Substitutions in a nanobody against a DUF3194 domain-containing protein

The site on this target, a DUF3194 domain-containing protein from the TACK group, mixes greasy side chains with acidic and basic ones across helix, strand and loop. A binder has to cover the nonpolar surface without stranding the charges and backbone groups that would otherwise be satisfied by water. All structures and outcomes here come from computational prediction, and none is measured.

Target sequence: METVEDIGLPELTSEQIEELCSVAEEAARKHVLSKVSPKRIESLNISVETEGTKPVTITVDVEVSLSPIMKNFNVEKLADEAVKEAFSSVEKYLRELKCQSEK

Starting nanobody: QVQLVESGGGLVQAGGSLRLSCAASESTLSKYYIGWFRQAPGPEREFVATIHWEFGLMYYRNSVKGRFTISRDNAKNTVYLQMNNMKPEDTAVYYCAARRVGSTPDFDYGDYWGQGTQVTVSS

Predicted complex (target, then binder):
């Protein structure tokens, strides 16, 4: 029973949820800035939403608006890449928590 | 080897709701994103939504955010796509896909695919 159904995380504290959101936001922002100069960014909005406590579901959204001079740049692809980087960082954080709690 | 079977497609009027199901084989799913793609008449299959099985990390295409919700049922090895406030442009064949988690997620690609289920939204 426990070997199959216990694949999720334990209930996260509000402090852990805040750290997870910070981790996601930092990773997404770092990725965008690694691809586009801050001078070319008109707006960068990163939102991380969490829902529930067991299981916790996590939604990351990245919206990027660039200077008109960047008219041929694929902004949607950049946002998608940033979300992927955020998920990689969040996954690493969660795996570390899971290892600590399972001993 | 993951085998995926979609169900729940059909005809719905604009503004209506429909729920798709994707049942996965008895393999371990903890290393996969499982999600949905759709193909309207035309050449390209387009990403809709995906969920990381183990951690519940979810990503949605912008055009469906707020209207569609992806979820999973761990006991049934099933992923669901709840589609609300449906529009004619949502008409497509919807495919369930599984992608093994690697060093970098790729939401435009799937390692394993279902056969697809038709969703038609009438105006």
């Amino acid at each position: 029973m426990e070997t199959v159904e216990d694949i999720g995380l334990p209930e996260l504290t509000s402090e852990q949820i805040e750290e997870l959101c910070s981790v996601a936001e930092e990773a997404a922002r770092k990725h965008v800035l690694s691809k586009v100069s801050p001078k070319r960014i008109e707006s960068l909005n990163i939102s991380v939403e969490t829902e529930g406590t067991k299981p916790v579901t996590i939604t990351v959204d990245v919206e990027v608006s660039l200077s008109p001079i960047m008219k041929n740049f694929n902004v949607e692809k950049l946002a998608d890449e940033a979300v992927k980087e955020a998920f990689s960082s969040v996954e690493k954080y969660l795996r570390e928590l899971k290892c600590q709690s399972e001993k | 080897q993951v085998q995926l079977v979609e169900s729940g497609g059909g005809l719905v009027q604009a503004g209506g709701s429909l729920r798709l199901s994707c049942a996965a084989s008895e393999s371990t799913l903890s290393k996969y994103y499982i999600g949905w793609f759709r193909q309207a008449p035309g050449p390209e299959r387009e990403f809709v939504a995906t969920i990381h099985w183990e951690f519940g990390l979810m990503y949605y295409r912008n055009s469906v955010k707020g209207r569609f919700t992806i979820s999973r049922d761990n006991a049934k090895n099933t992923v669901y796509l709840q589609m609300n406030n449906m529009k004619p442009e949502d008409t497509a064949v919807y495919y369930c896909a599984a992608r093994r988690v690697g060093s970098t997620p790729d939401f435009d690609y799937g390692d394993y695919w279902g056969q697809g289920t038709q969703v038609t939204v009438s105006s």

Numbering runs sequentially along each chain and follows no antibody scheme. At the start, the binder's CDR2 pairs its backbone with the target's strand at Ile58 and lays side chains against the helical face, while CDR3 reaches the target's Lys84 and Phe87. Each trial is compared with the working design, the best one so far.

Phenylalanine in place of the binder's Leu57 is expected to weaken the complex. The leucine, in CDR2, sits against the target's Ile58, Phe87 and Val90, where strand meets helix. The variant has no reliable pose, so its contacts cannot be read, but a rigid ring may be too bulky for this spot. Leucine stays.

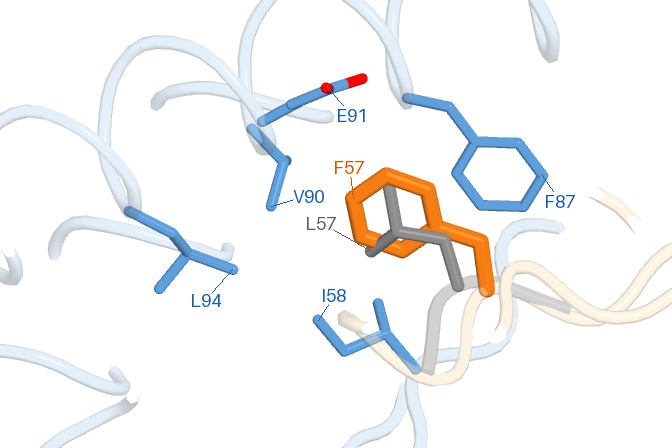
Phenylalanine in place of Leu57 near the target's Ile58, Phe87 and Val90, with the old side chain gray, the new one orange and target residues blue. Throughout, dashed lines are the polar contacts of just the one model drawn; the text goes by what most predictions agree on, which may be fewer bonds.

With valine in place of Tyr59 in CDR2, the binder is predicted to bind less well. The tyrosine lies along the target's Asp80, Val83 and Phe87 and hydrogen bonds to Asp80. The variant cannot be placed with confidence, though valine clearly offers neither the reach nor the hydroxyl. The working design keeps tyrosine.

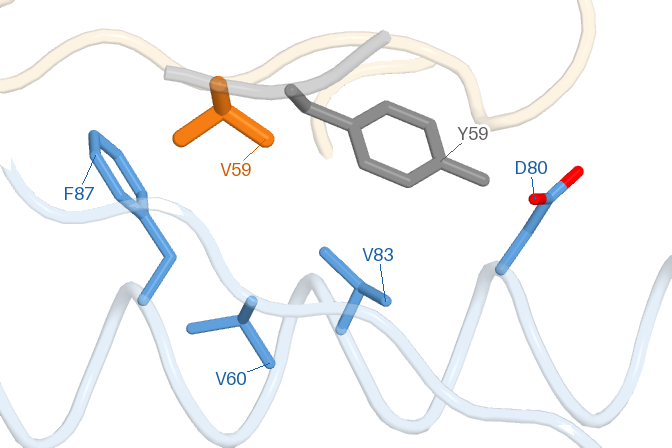
Valine in place of Tyr59, with the target's Val60, Asp80, Val83 and Phe87.

With arginine in place of Lys31 in CDR1 and serine in place of Thr104 in CDR3, predicted binding improves. Neither old residue has a steady contact, nor does the serine, but the arginine rests against the target's Arg95. Arginines can stack their flat ends despite sharing a charge, which may happen here. Elsewhere, the binder's His52 meets the target's Glu91, and the binder's Arg61 touches Glu76 and forms a salt bridge with Asp80. The credit cannot be divided, and both substitutions are carried forward.

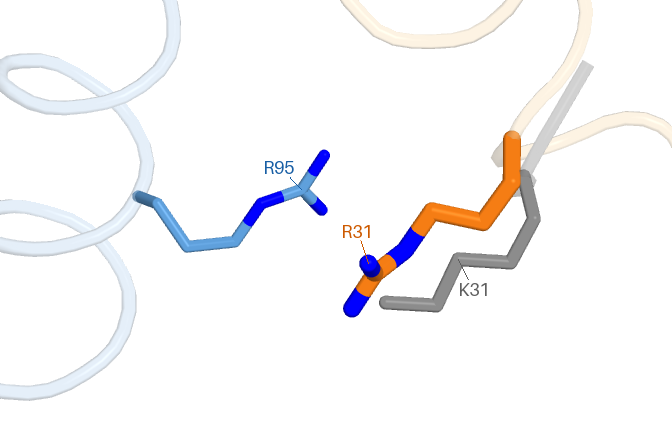
Arginine in place of Lys31, with the target's Arg95.

The variant with threonine in place of the binder's Met58 is predicted to bind more strongly. Both residues touch the target's Thr57 and make backbone hydrogen bonds with its Ile58 and Val60. Threonine adds a hydrogen bond to the target's Thr59, and its branched shape suits a strand. These advantages seem to outweigh the loss of the binder's Arg61 contacts with Glu76 and Asp80. Threonine joins the working design.

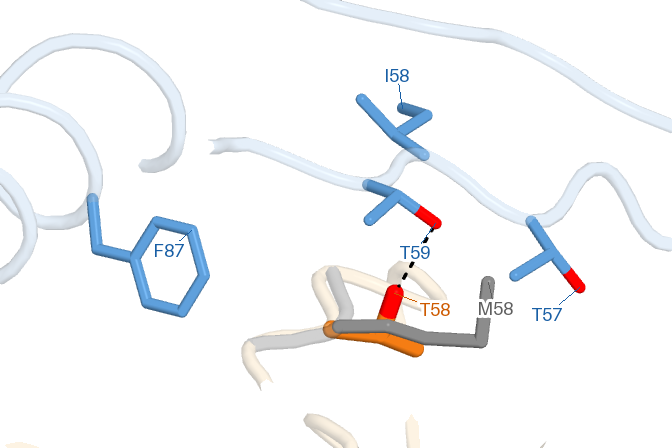
Threonine in place of Met58, with the target's Thr57, Ile58, Thr59 and Phe87.

With threonine in place of Arg31 and tryptophan in place of Tyr59, the modelled interaction loses a great deal of strength. The binder's position 31 no longer approaches the target's Arg95. Tryptophan covers the target's Val83, Lys84 and Phe87 but gives up Asp80, hydrogen bond included. Gains between the binder's Glu54 and the target's Lys98, and between the binder's Thr58 and the target's Ile58 backbone, do not compensate. Losing Asp80 is a plausible cause, although either substitution could contribute. Both are dropped.

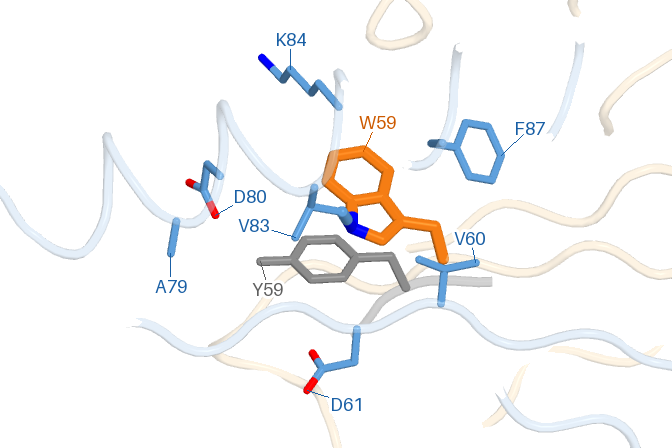
Tryptophan in place of Tyr59, with target residues including Asp80, Val83, Lys84 and Phe87.

With leucine in place of Thr58 and serine in place of Asp106, predicted affinity probably sinks below that of the working design. Leucine preserves the backbone pairing and touches the target's Thr57 and Thr59, but cannot hydrogen bond through its side chain. Serine, in CDR3, loses the aspartate's salt bridge to the target's Lys84, and the binder's Arg72 also leaves the target's Pro55. Each substitution removes a polar link, so either may be responsible, and neither is kept.

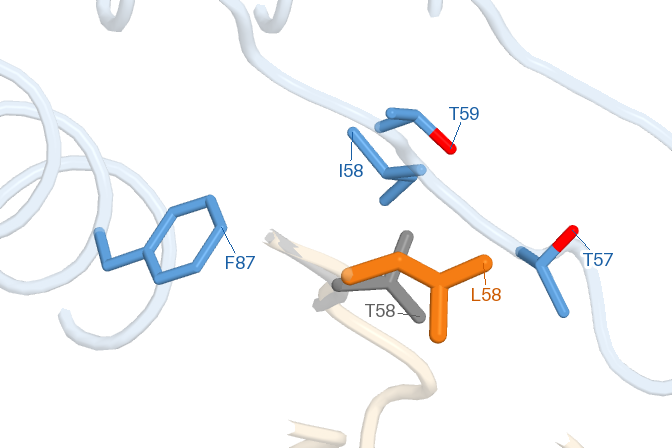
Leucine in place of Thr58, with the target's Thr57, Ile58, Thr59 and Phe87.

Leucine in place of Glu54 in CDR2 is expected to loosen the complex. The glutamate forms salt bridges with the target's Arg95 and Lys98. Leucine instead touches the target's Ile7, which the binder's Asn74 ceases to contact. A nonpolar contact appears to be a poor exchange for charge pairing at this basic patch, and glutamate remains.

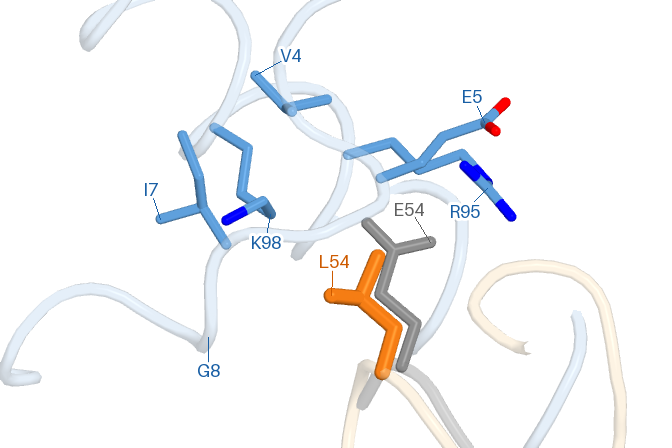
Leucine in place of Glu54, with target residues including Ile7, Arg95 and Lys98.

With aspartate in place of Glu54 and asparagine in place of Phe55, the binder is expected to bind far worse. In the working design, this CDR2 phenylalanine nestles among the target's Leu9, Glu91, Leu94 and Arg95. No dependable pose emerges for the variant. Aspartate keeps the charge with less reach, and asparagine replaces a broad nonpolar ring with a small amide, but their effects cannot be separated. The pair is set aside.

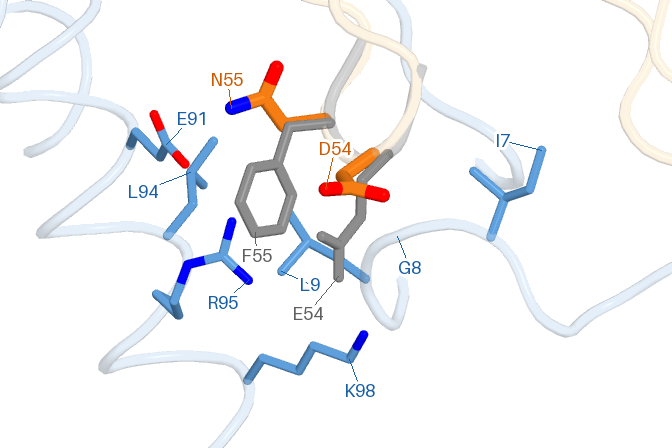
Aspartate in place of Glu54 and asparagine in place of Phe55, laid onto the earlier design's pose near the target's Leu9, Leu94, Arg95 and Lys98.

With glutamine in place of Trp53 and tryptophan in place of Phe55, both in CDR2, predicted binding suffers badly. Trp53 only grazes the target's Ile7, and glutamine has no steady contact. The new tryptophan meets the same target residues as the phenylalanine, yet the pose shifts. The binder's Glu54 loses its salt bridge to Arg95, its Asn74 leaves Ile7, and its Thr58 moves from the target's Thr57 to Thr59. The larger ring may push the loop aside, or Trp53 may be needed to support it. Neither substitution is adopted.

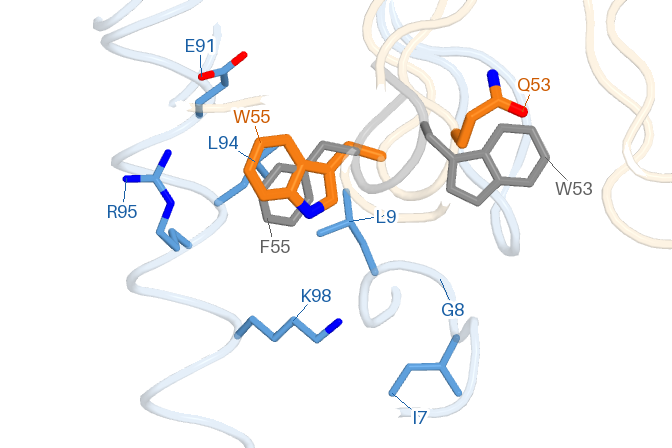
Glutamine in place of Trp53 and tryptophan in place of Phe55, with target residues including Ile7, Leu9, Glu91, Leu94 and Arg95.

The variant with proline in place of Val101 in CDR3 is predicted to bind more tightly. Either residue merely brushes the target's Glu91. The visible change is at the binder's Tyr33 in CDR1, which now lies against Glu91 and hydrogen bonds to it. Proline restricts the backbone and may shape CDR3 in a way that helps this tyrosine settle. It enters the working design.

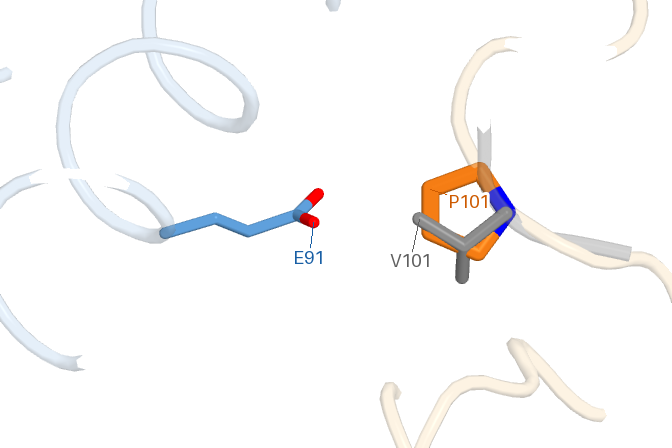
Proline in place of Val101, with the target's Glu91.

With methionine in place of Ile34 in CDR1 and glycine in place of Tyr109 in CDR3, the modelled interaction gains strength. Neither position holds a steady contact with the target before or after, so the contacts do not explain the result. An effect on the binder's own fold or loops is possible. Both substitutions are carried forward.

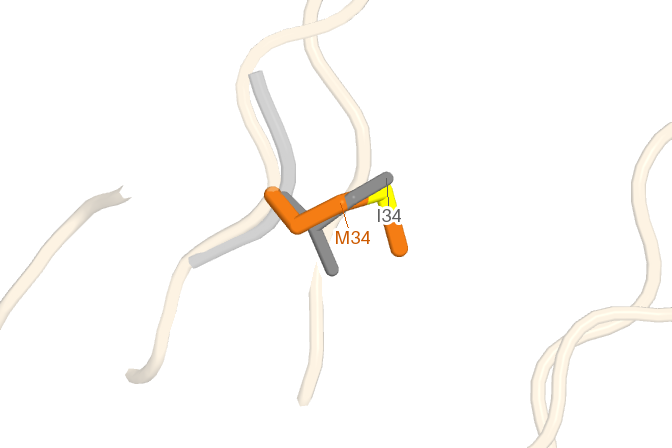
Methionine in place of Ile34, with no target residue close enough to be drawn.

With aspartate in place of Phe55 and histidine in place of Leu57, predicted affinity probably falls far below that of the working design. The binder adopts a different pose. Aspartate gives up the ring's contacts and forms a salt bridge with the target's Lys98, while sitting near the like charge of Asp6. Histidine leaves the target's Ile58, Phe87 and Val90 for its Pro55, Val56 and Leu94, hydrogen bonding to the Val56 backbone. The new polar links apparently cannot replace the lost nonpolar fit, and both substitutions are discarded.

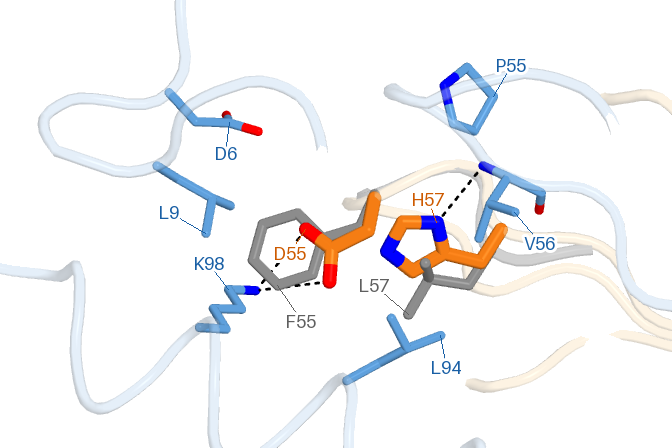
Aspartate in place of Phe55 and histidine in place of Leu57, with the old binder laid onto the new pose near the target's Asp6, Pro55, Val56, Leu94 and Lys98.

Asparagine in place of Arg31, together with alanine in place of Gly110, is expected to leave the strength of the complex about unchanged. Asparagine hydrogen bonds to the target's Arg95 and removes the like-charge pairing, but the binder's Glu54 loses its salt bridge to that residue. These effects may cancel. Position 110, in CDR3, has no steady contact either way. The working design stays as it is.

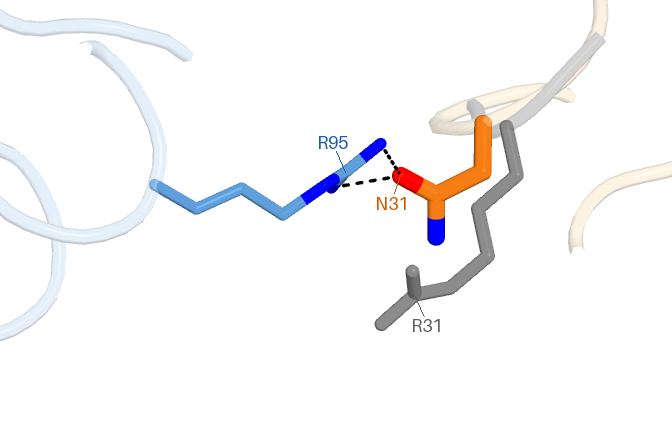
Asparagine in place of Arg31, with the target's Arg95.

With tryptophan in place of Arg31 and glutamine in place of Glu54, the binder is predicted to bind much more weakly. Tryptophan touches the target's Ile7 and Arg95. Glutamine, close to glutamate in size but neutral, touches Ile7 and forms no salt bridge with Arg95 or Lys98. This echoes the leucine trial at position 54 and points to the lost charge, though the tryptophan may add to the cost. Neither is retained.

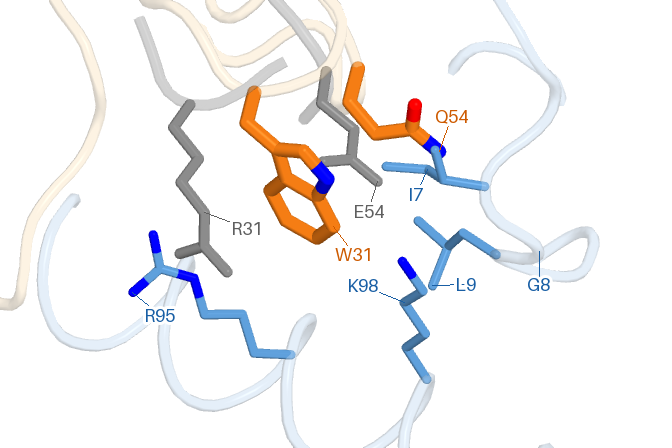
Tryptophan in place of Arg31 and glutamine in place of Glu54, with target residues including Ile7, Arg95 and Lys98.

With glutamine in place of Leu57 and methionine in place of Asp106, predicted binding drops sharply, and the variant has no trustworthy pose. Glutamine would bring an amide to the nonpolar patch of the target's Ile58, Phe87 and Val90. Methionine removes the acid beside the target's Lys84, although at this stage the aspartate touches that lysine without a salt bridge. Either could matter, and both are left out.

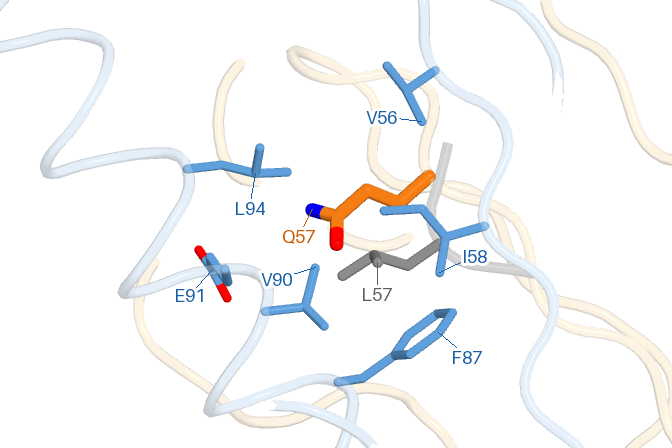
Glutamine in place of Leu57, with target residues including Ile58, Phe87, Val90 and Leu94.

The variant with phenylalanine in place of the binder's Tyr33 is predicted to bind more weakly. The ring still meets the target's Phe87, but without the hydroxyl it loses Glu91, hydrogen bond and all. New links from the binder's His52 to Glu91 and from its Asp106 to the target's Lys77 do not make up the difference. Since only the hydroxyl is removed, its bond to Glu91 is the likely reason. Tyrosine stays.

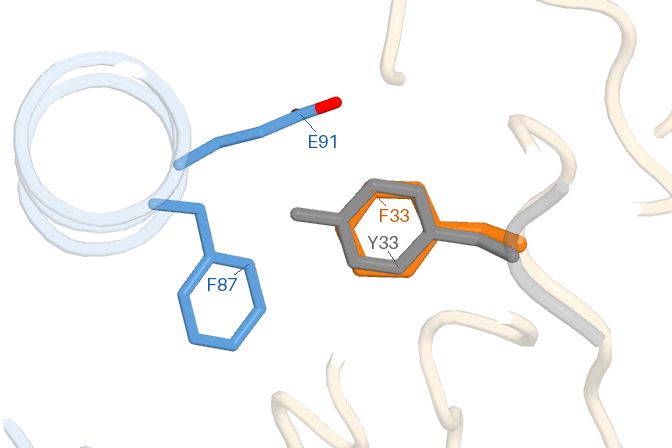
Phenylalanine in place of Tyr33, with the target's Phe87 and Glu91.

The best design overall carries Arg31, Met34, Thr58, Pro101, Ser104 and Gly109. It is predicted to bind far better than the starting nanobody, with a confidently modelled interface.

Final nanobody: QVQLVESGGGLVQAGGSLRLSCAASESTLSRYYMGWFRQAPGPEREFVATIHWEFGLTYYRNSVKGRFTISRDNAKNTVYLQMNNMKPEDTAVYYCAARRPGSSPDFDGGDYWGQGTQVTVSS

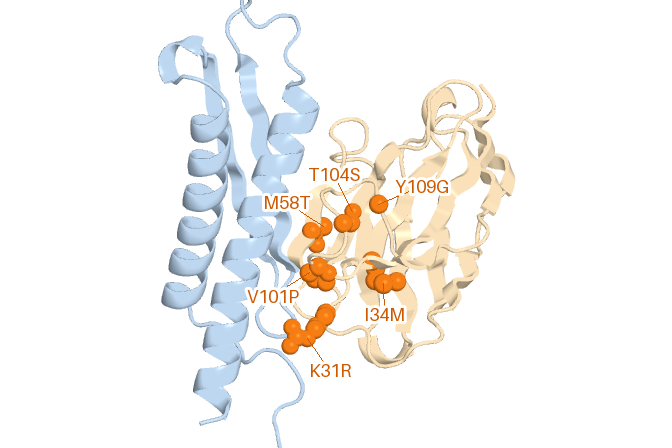
The final complex, with the target pale blue, the binder pale orange and the side chains that differ from the start as orange spheres.

The predictions favor a binder whose CDR2 pairs with the target's backbone at Ile58 and Val60. Threonine suits the binder's position 58 there, although its hydrogen bond to the target's Thr59 appears only as a close contact in the final model. They favor closely fitted nonpolar side chains nearby: the binder's Phe55 against Leu9 and Leu94, and its Leu57 against Ile58, Phe87 and Val90. They also favor the binder's Glu54 facing Arg95 and Lys98, and tyrosines at 33 and 59, whose rings meet the target's Phe87 while their hydroxyls can reach Glu91 and Asp80. Proline at 101 seems to help indirectly, and position 31 appears to accept arginine or asparagine beside the target's Arg95.

The binder's Phe107 and Lys65 also contact the target but are untested, and the case for Asp106 beside the target's Lys84 rests on paired substitutions. The predictions argue against neutralizing the binder's position 54, replacing either tyrosine, or putting bulkier or polar side chains at 55 and 57, with the caution that position 55 is only ever changed alongside another residue.